User: A phenylalanine sits on a strand of this target, a GCN5-related N-acetyltransferase from Sulfobacillus acidophilus, between an acidic loop and a helix. A 74-residue minibinder is modelled against that site.

Target: MVIREALASDRNALQSLYEELVSRNVLVTSTQIERFLKDDDNFLFVCDDSGLVLGTAQLGICMDAMFNNQPFAVVENVIVDSRHRRKGVGMRLLHHIETVCRARHCTKIMLVSGAERHGGHALFKRAGYVSDAMVGFKKYLGQSKGKGK

Starting binder: MTEKEALVKTFYTVLDKYEEGKPKSIFRKALAIAAAYGEDNPEFKKFYLEAKKEVNSKNFSAEKVRELVEKLAE

Computed backbone of the complex, before any changes:
Amino acid sequence: MVIREALASDRNALQSLYEELVSRNVLVTSTQIERFLKDDDNFLFVCDDSGLVLGTAQLGICMDAMFNNQPFAVVENVIVDSRHRRKGVGMRLLHHIETVCRARHCTKIMLVSGAERHGGHALFKRAGYVSDAMVGFKKYLGQSKGKGK
Amino acid sequence: MTEKEALVKTFYTVLDKYEEGKPKSIFRKALAIAAAYGEDNPEFKKFYLEAKKEVNSKNFSAEKVRELVEKLAE
């Protein structure tokens, strides 16, 4: 298993993984993947096992106004193929992200996970993330509902 | 693909984008990935330290980084 950045050729695999993650219509494009590859502070990682993409995670690195050269990181869209669980894919993705963040001098990694996603919560706890030290807030900004705009 | 192949591909991608006119700062991403691969592999650690030194030098040469990548690859 190798953790690497996603390539345009991973489009179909990423599409399938994200369709497991969310109930909304997903559209992954080669253009979106290329944008991640070009960006210095946004990473789209996949777990590649002999050409099979078993999971993915997204990492963003943000500037911090309070501390010089000490950014923080956000992790989103973590999903492991349900047919390949218990192979350490999630832990490998999170460990690779942690080491990348350390190399970029990040002081913390933050994520939020839906309250009902108990499998993901167990994974994050095992990876050393704490859930009881702070409260996460999320506000949806209203993607169009397709009515009278 | 192996870890070595993935690391080599990462650096060739960044080298090609630099030659297309992207700023030197794009090497920061590749170096962070190399640092991650170098955590448990002395060969990758050596590559990371050499590439980092060249990228941070006042006489930066993308050609020297390409030579380091070629040496890593074979």

How should I read the comparisons?

Model: Every structure and binding verdict here comes from computation, not experiment. Each variant is compared with the template, the best design so far.

User: The first variant combines Glu3→Ala and Lys9→Arg in the binder's first helix, where the old residues touch target Val2 and Leu7 respectively. Is it expected to bind better or worse?

Model: Better; predicted binding improves, and it becomes the template. Both positions keep their partners, and binder Met1 gains a backbone hydrogen bond to target Asp48. Neither edit can be credited alone.

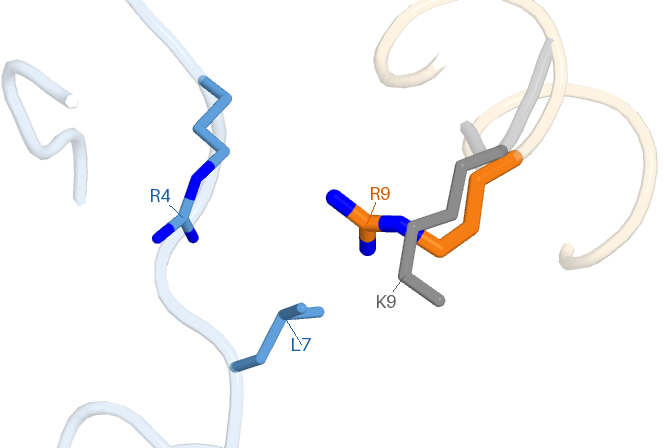
Lys9→Arg near target Arg4 and Leu7, with the old side chain gray, the new one orange and target residues blue. In every panel, a dashed line is a polar contact in that particular model; the text goes by what most predictions agree on, which may be fewer bonds.

User: Tyr37, in the second helix, hydrogen-bonds to the backbone of target Ile3 and rests against His96. What does Tyr37→Trp do?

Model: It severely erodes predicted binding, and the model cannot place the binder reliably. Tryptophan is bulkier and lacks the hydroxyl, so it probably cannot reproduce tyrosine's fit and bond.

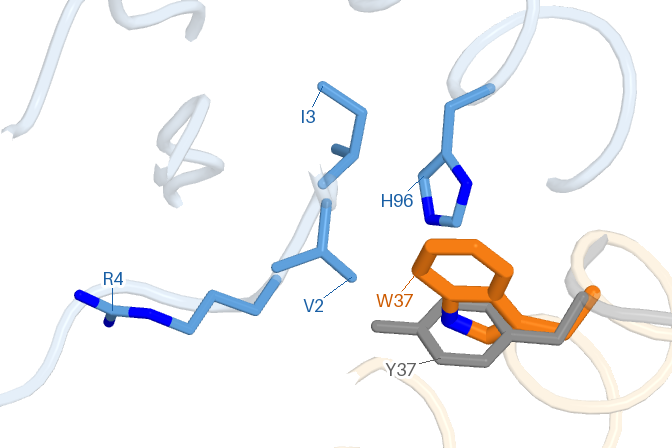
Tyr37→Trp with target Val2, Ile3, Arg4 and His96.

User: Arg9 lies against target Leu7. Would you keep or drop Arg9→Ala?

Model: Drop it; modelled binding suffers. Alanine makes no lasting contact, and the bonds from binder Met1 to target Asp48 and from binder Arg28 and Lys29 to target Asp40 disappear. Reaching Leu7 seems to take a long side chain.

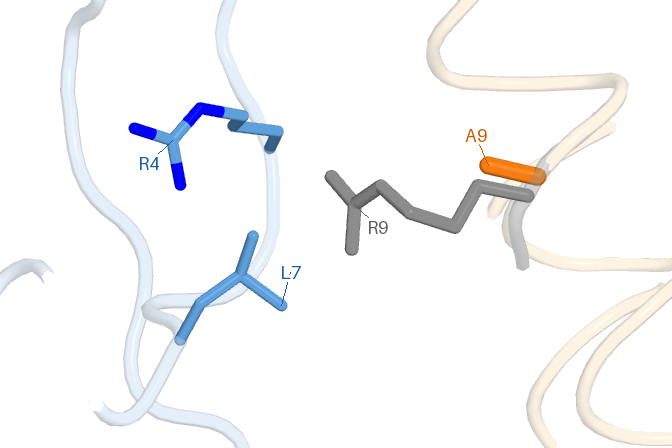
Arg9→Ala with target Arg4 and Leu7.

User: Ala6, in the first helix, grazes target Arg4. Does Ala6→Leu make a poorer binder?

Model: Yes, a poorer one in the prediction. Leucine reaches target Val2 and Arg4, but binder Met1 loses Arg4 and Asp48, and binder Arg9 loses Leu7. The added bulk may displace its neighbors.

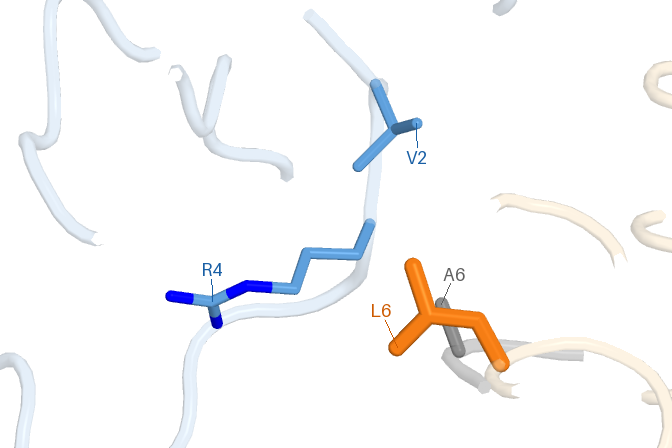
Ala6→Leu with target Val2 and Arg4.

User: Lys29, in the second helix, forms a salt bridge with target Glu5, hydrogen-bonds to the backbones of Phe36, Asp39 and Asn42, and touches Asp40 and Phe43. Is Lys29→Thr worth ordering?

Model: No, predicted binding drops sharply. Threonine touches target Phe43 and Val100 but makes none of those bonds. Lysine's charged tip probably anchors the binder among oxygens that a short, neutral residue cannot reach.

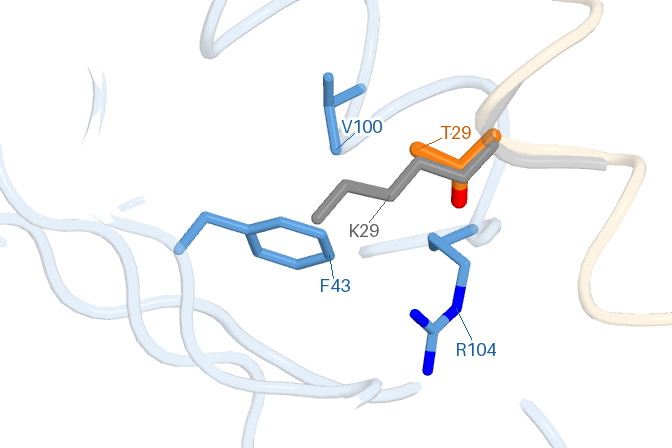
Lys29→Thr with target Phe43, Val100 and Arg104, the old binder overlaid on the new pose.

User: Next door, Arg28 pairs with target Asp40 and lies against the like-charged Arg104. How does Arg28→Lys change binding?

Model: It leaves computed binding about as is, so Arg28 stays. Lysine remains beside Arg104 without the Asp40 salt bridge, suggesting that this bridge contributes little.

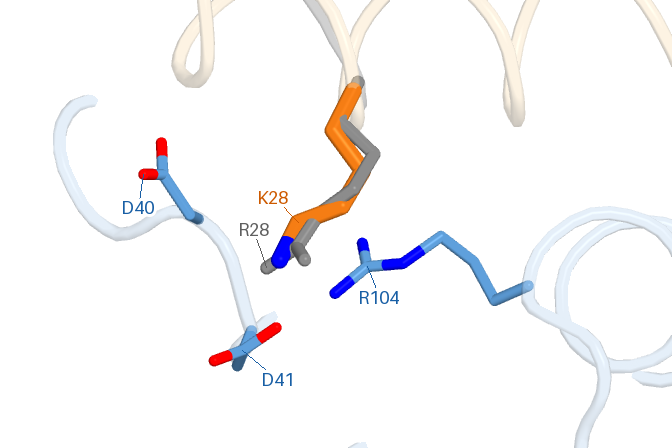
Arg28→Lys with target Asp40, Asp41 and Arg104.

User: Ala35, in the second helix, only brushes target Thr99 and Ala103. Keep or drop Ala35→Ser?

Model: Either way; predicted binding hardly shifts, and the template stands. Serine is just as peripheral, and its hydroxyl apparently finds no partner.

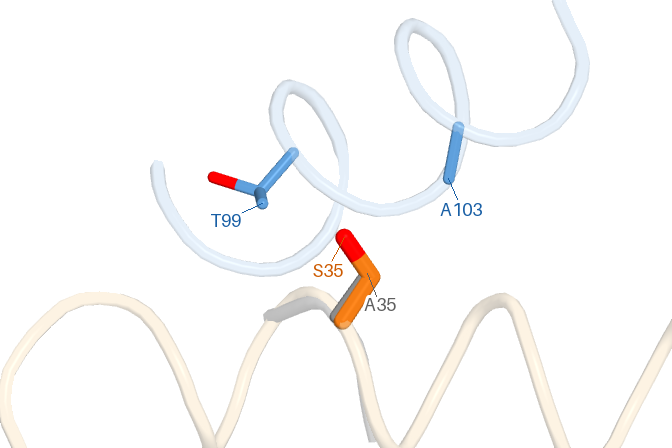
Ala35→Ser with target Thr99 and Ala103.

User: Lys29→Tyr replaces the lysine bonded to target Glu5 and the nearby backbone. Is that a poorer binder?

Model: Yes, far poorer in the model. Tyrosine hydrogen-bonds to Glu5 and touches target Phe43 and Val100, but the backbone bonds vanish and the binder shifts. One neutral hydroxyl seems unable to replace an ammonium group serving several acceptors.

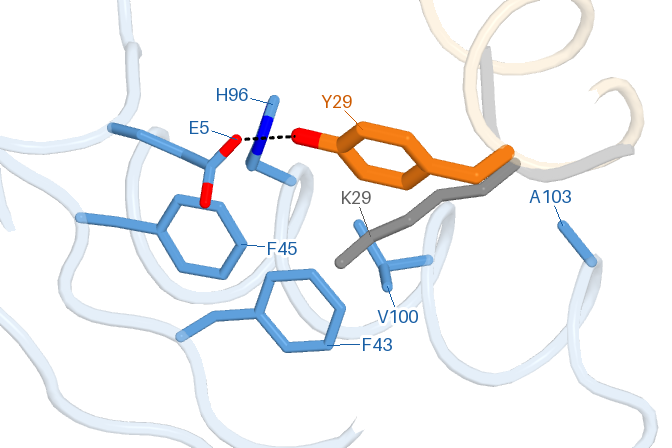
Lys29→Tyr with target Glu5, Phe43, Phe45, His96, Val100 and Ala103, the old binder overlaid on the new pose.

User: Ala32, in the second helix, sits against target Val100 and Arg104. Is Ala32→Ile better or worse?

Model: Neither; predicted binding is about the same, so Ala32 stays. Isoleucine touches target Ala103 and Arg104. Binder Glu39 gains a salt bridge to target Arg102 while binder Met1 loses its bond to target Asp48, among other changes that may cancel.

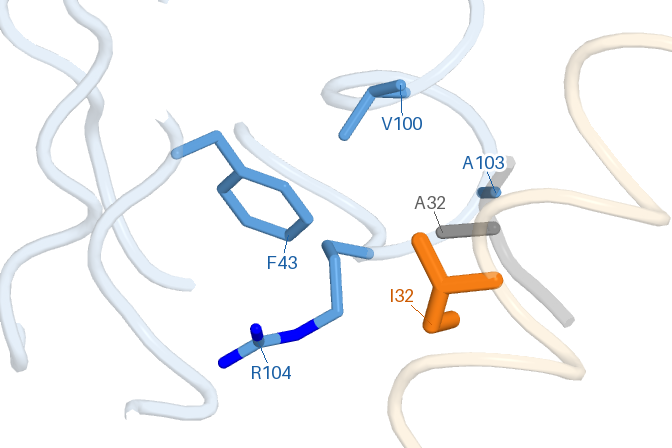
Ala32→Ile with target Phe43, Val100, Ala103 and Arg104.

User: Ile26, early in the second helix, scarcely meets target Asp40. What does Ile26→Val do?

Model: It boosts predicted binding and gives the new template. Valine is equally marginal, and binder Lys29 loses a backbone hydrogen bond to Asp40, so the contacts don't explain the gain.

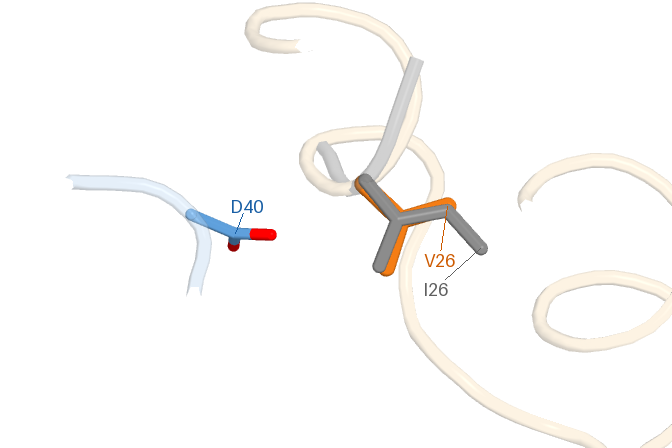
Ile26→Val with target Asp40.

User: Would you keep Val26→His, at that same light contact with target Asp40?

Model: It makes little difference to modelled binding, and Val26 stays. Histidine skims target Lys38 and Asp40, and binder Lys29 regains its Asp40 bond, which again appears not to decide the outcome.

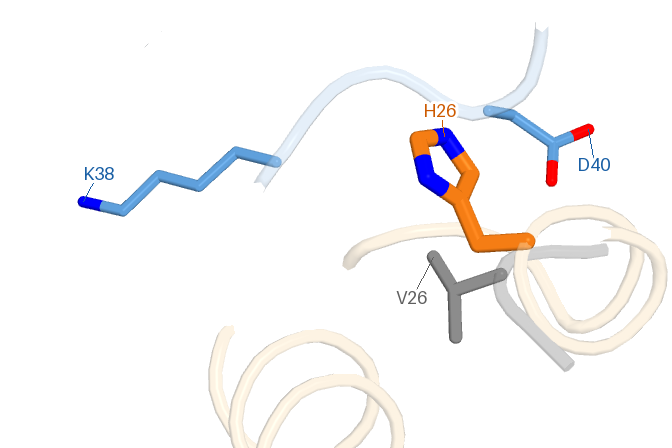
Val26→His with target Lys38 and Asp40.

User: Take Lys29→Leu with Ile33→Val. The lysine holds target Glu5 and the nearby backbone, and both old residues lie against Glu5 and Phe43. Is this variant poorer?

Model: Yes, it is predicted to be much poorer, with no dependable placement on the target. Losing lysine's bonds is a likely cause, given the other edits there, but the smaller residue at 33 may contribute.

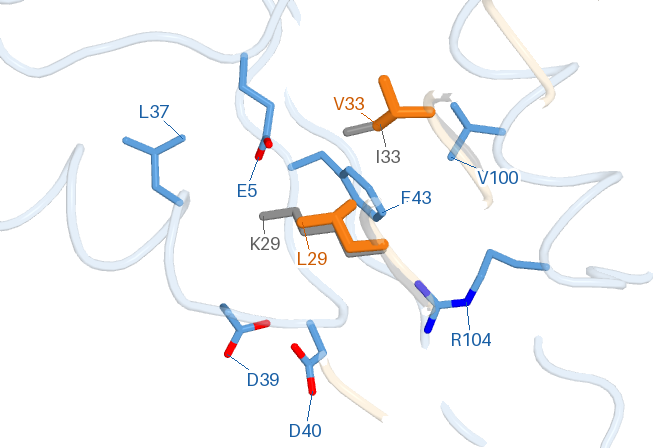
Lys29→Leu and Ile33→Val with target Glu5, Leu37, Asp39, Asp40, Phe43, Val100 and Arg104, the variant overlaid on the earlier pose.

User: Tyr37 still bonds to target Ile3 and touches His96. Would you order Tyr37→Trp on the current template?

Model: No, predicted binding falls steeply. Again no reliable pose emerges, which supports a need for tyrosine's shape or hydroxyl.

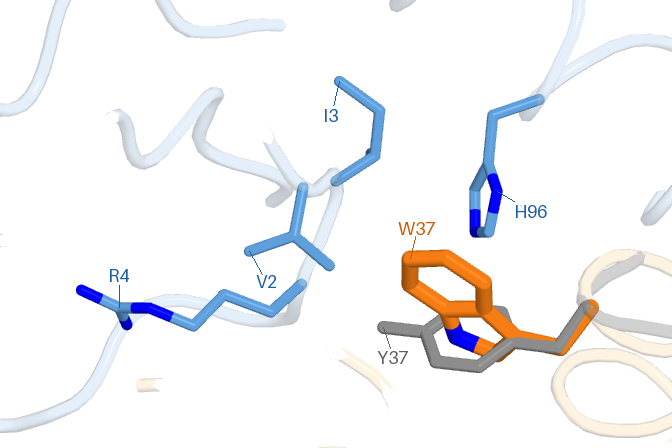
Tyr37→Trp on the Val26 template, with target Val2, Ile3, Arg4 and His96.

User: Ser25, in the second helix, just grazes target Asp40. What is the effect of Ser25→Asp?

Model: Computed binding is essentially unchanged, as is the template. Aspartate makes no steady contact, perhaps sparing it repulsion from Asp40, which now pairs with binder Lys17.

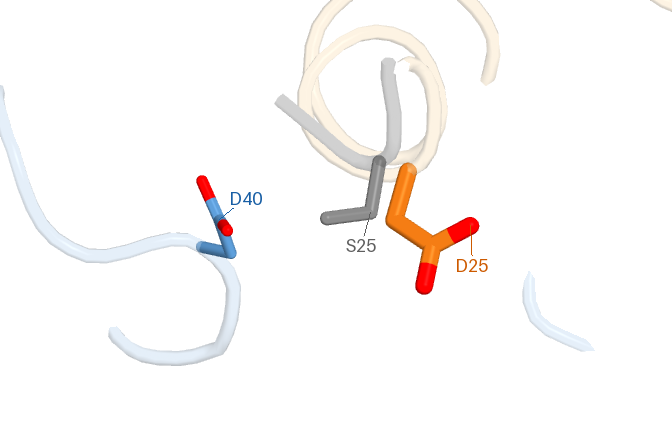
Ser25→Asp with target Asp40.

User: In the template, Lys17 of the first helix hydrogen-bonds to the backbone of target Lys38. Keep or drop Lys17→Arg?

Model: Keep it; predicted binding improves, making this the template. Arginine retains that bond, lies against Lys38 and adds a salt bridge to target Asp40. Its broad guanidinium group can plausibly serve both partners at once.

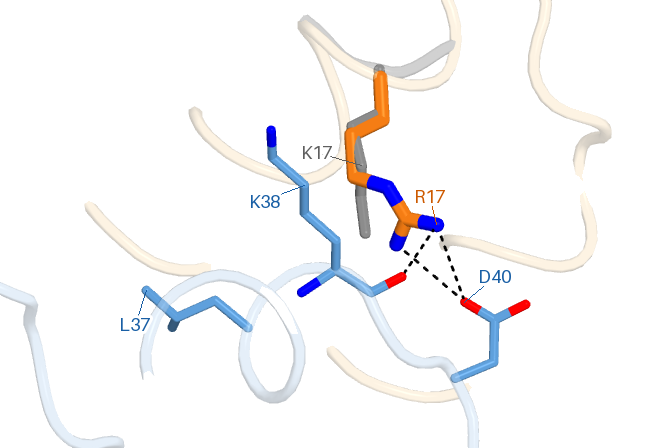
Lys17→Arg with target Leu37, Lys38 and Asp40.

User: Val26 remains in slight contact with target Asp40. Does Val26→Pro give a poorer binder?

Model: Yes, modelled binding weakens. Proline is also barely in contact, but binder Arg17 loses its Asp40 salt bridge. Proline's constrained backbone may disturb the local geometry.

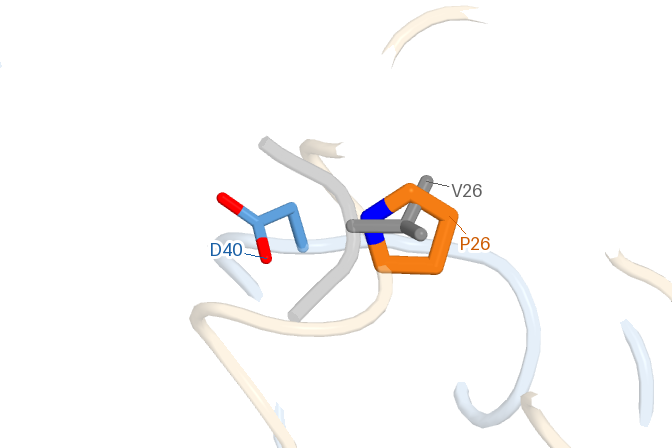
Val26→Pro with target Asp40.

User: Arg28 lies against target Arg104, and Glu39, in the second helix, hydrogen-bonds to target His95. Is Arg28→Asn with Glu39→Gln better or worse?

Model: Neither; the prediction is about level, and the template stays. Asn28 hardly reaches Arg104, and Gln39 touches target Thr99 instead of His95. Relief from charge repulsion might offset the lost bond, or both contacts may be minor.

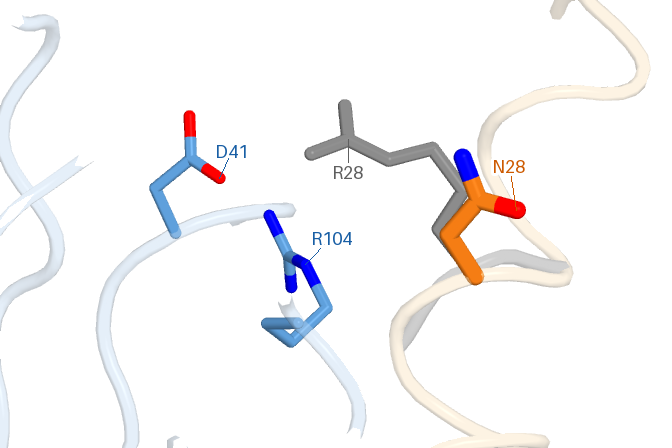
Arg28→Asn with target Asp41 and Arg104.

User: Arg17 bonds to the backbone of target Lys38 and pairs with Asp40. How does Arg17→Tyr change things?

Model: It erodes predicted binding. Tyrosine still lies against Lys38 but loses both polar interactions, suggesting that packing alone is not enough here.

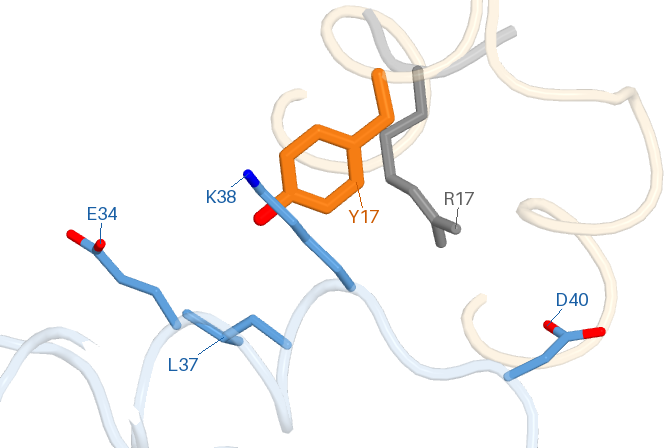
Arg17→Tyr with target Glu34, Leu37, Lys38 and Asp40.

User: Which design is best overall?

Model: The one carrying Glu3→Ala, Lys9→Arg, Lys17→Arg and Ile26→Val. It is predicted to bind far better than the start, with a confidently modelled interface.

Final binder: MTAKEALVRTFYTVLDRYEEGKPKSVFRKALAIAAAYGEDNPEFKKFYLEAKKEVNSKNFSAEKVRELVEKLAE

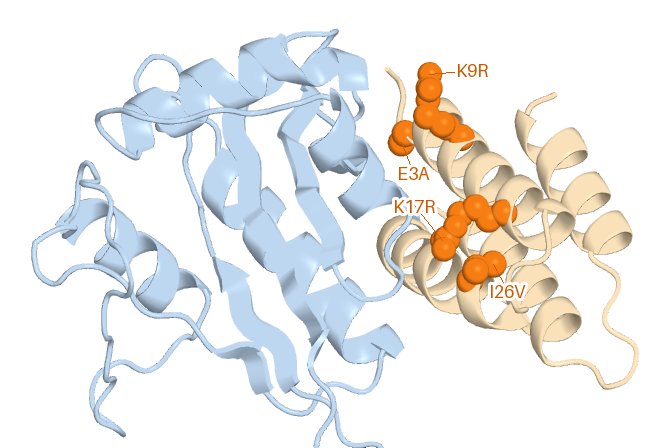
The final complex, with the target pale blue, the binder pale orange and side chains that differ from the start as orange spheres.

User: What does this target want from a binder?

Model: The predictions favor two anchors on the binder's second helix. Lys29 lies against target Phe43 and offers its charge to Glu5 and the backbone of Phe36, Leu37, Asp39 and Asn42. Tyr37 bonds to the backbone of target Ile3 beside His96. Between them, binder Ala32, Ile33 and Ala36 provide nonpolar packing, though extra bulk at 32 brings no predicted gain.

On the first helix, they favor arginine at 17 for target Lys38 and Asp40, a long side chain at 9 for target Leu7, and a small one at 6. At the margin, valine or histidine suits binder position 26, while 25, 28, 35 and 39 tolerate the edits tried.

They argue most strongly against a neutral residue at 29 or tryptophan at 37, and also against leucine at 6, alanine at 9, tyrosine at 17 and proline at 26.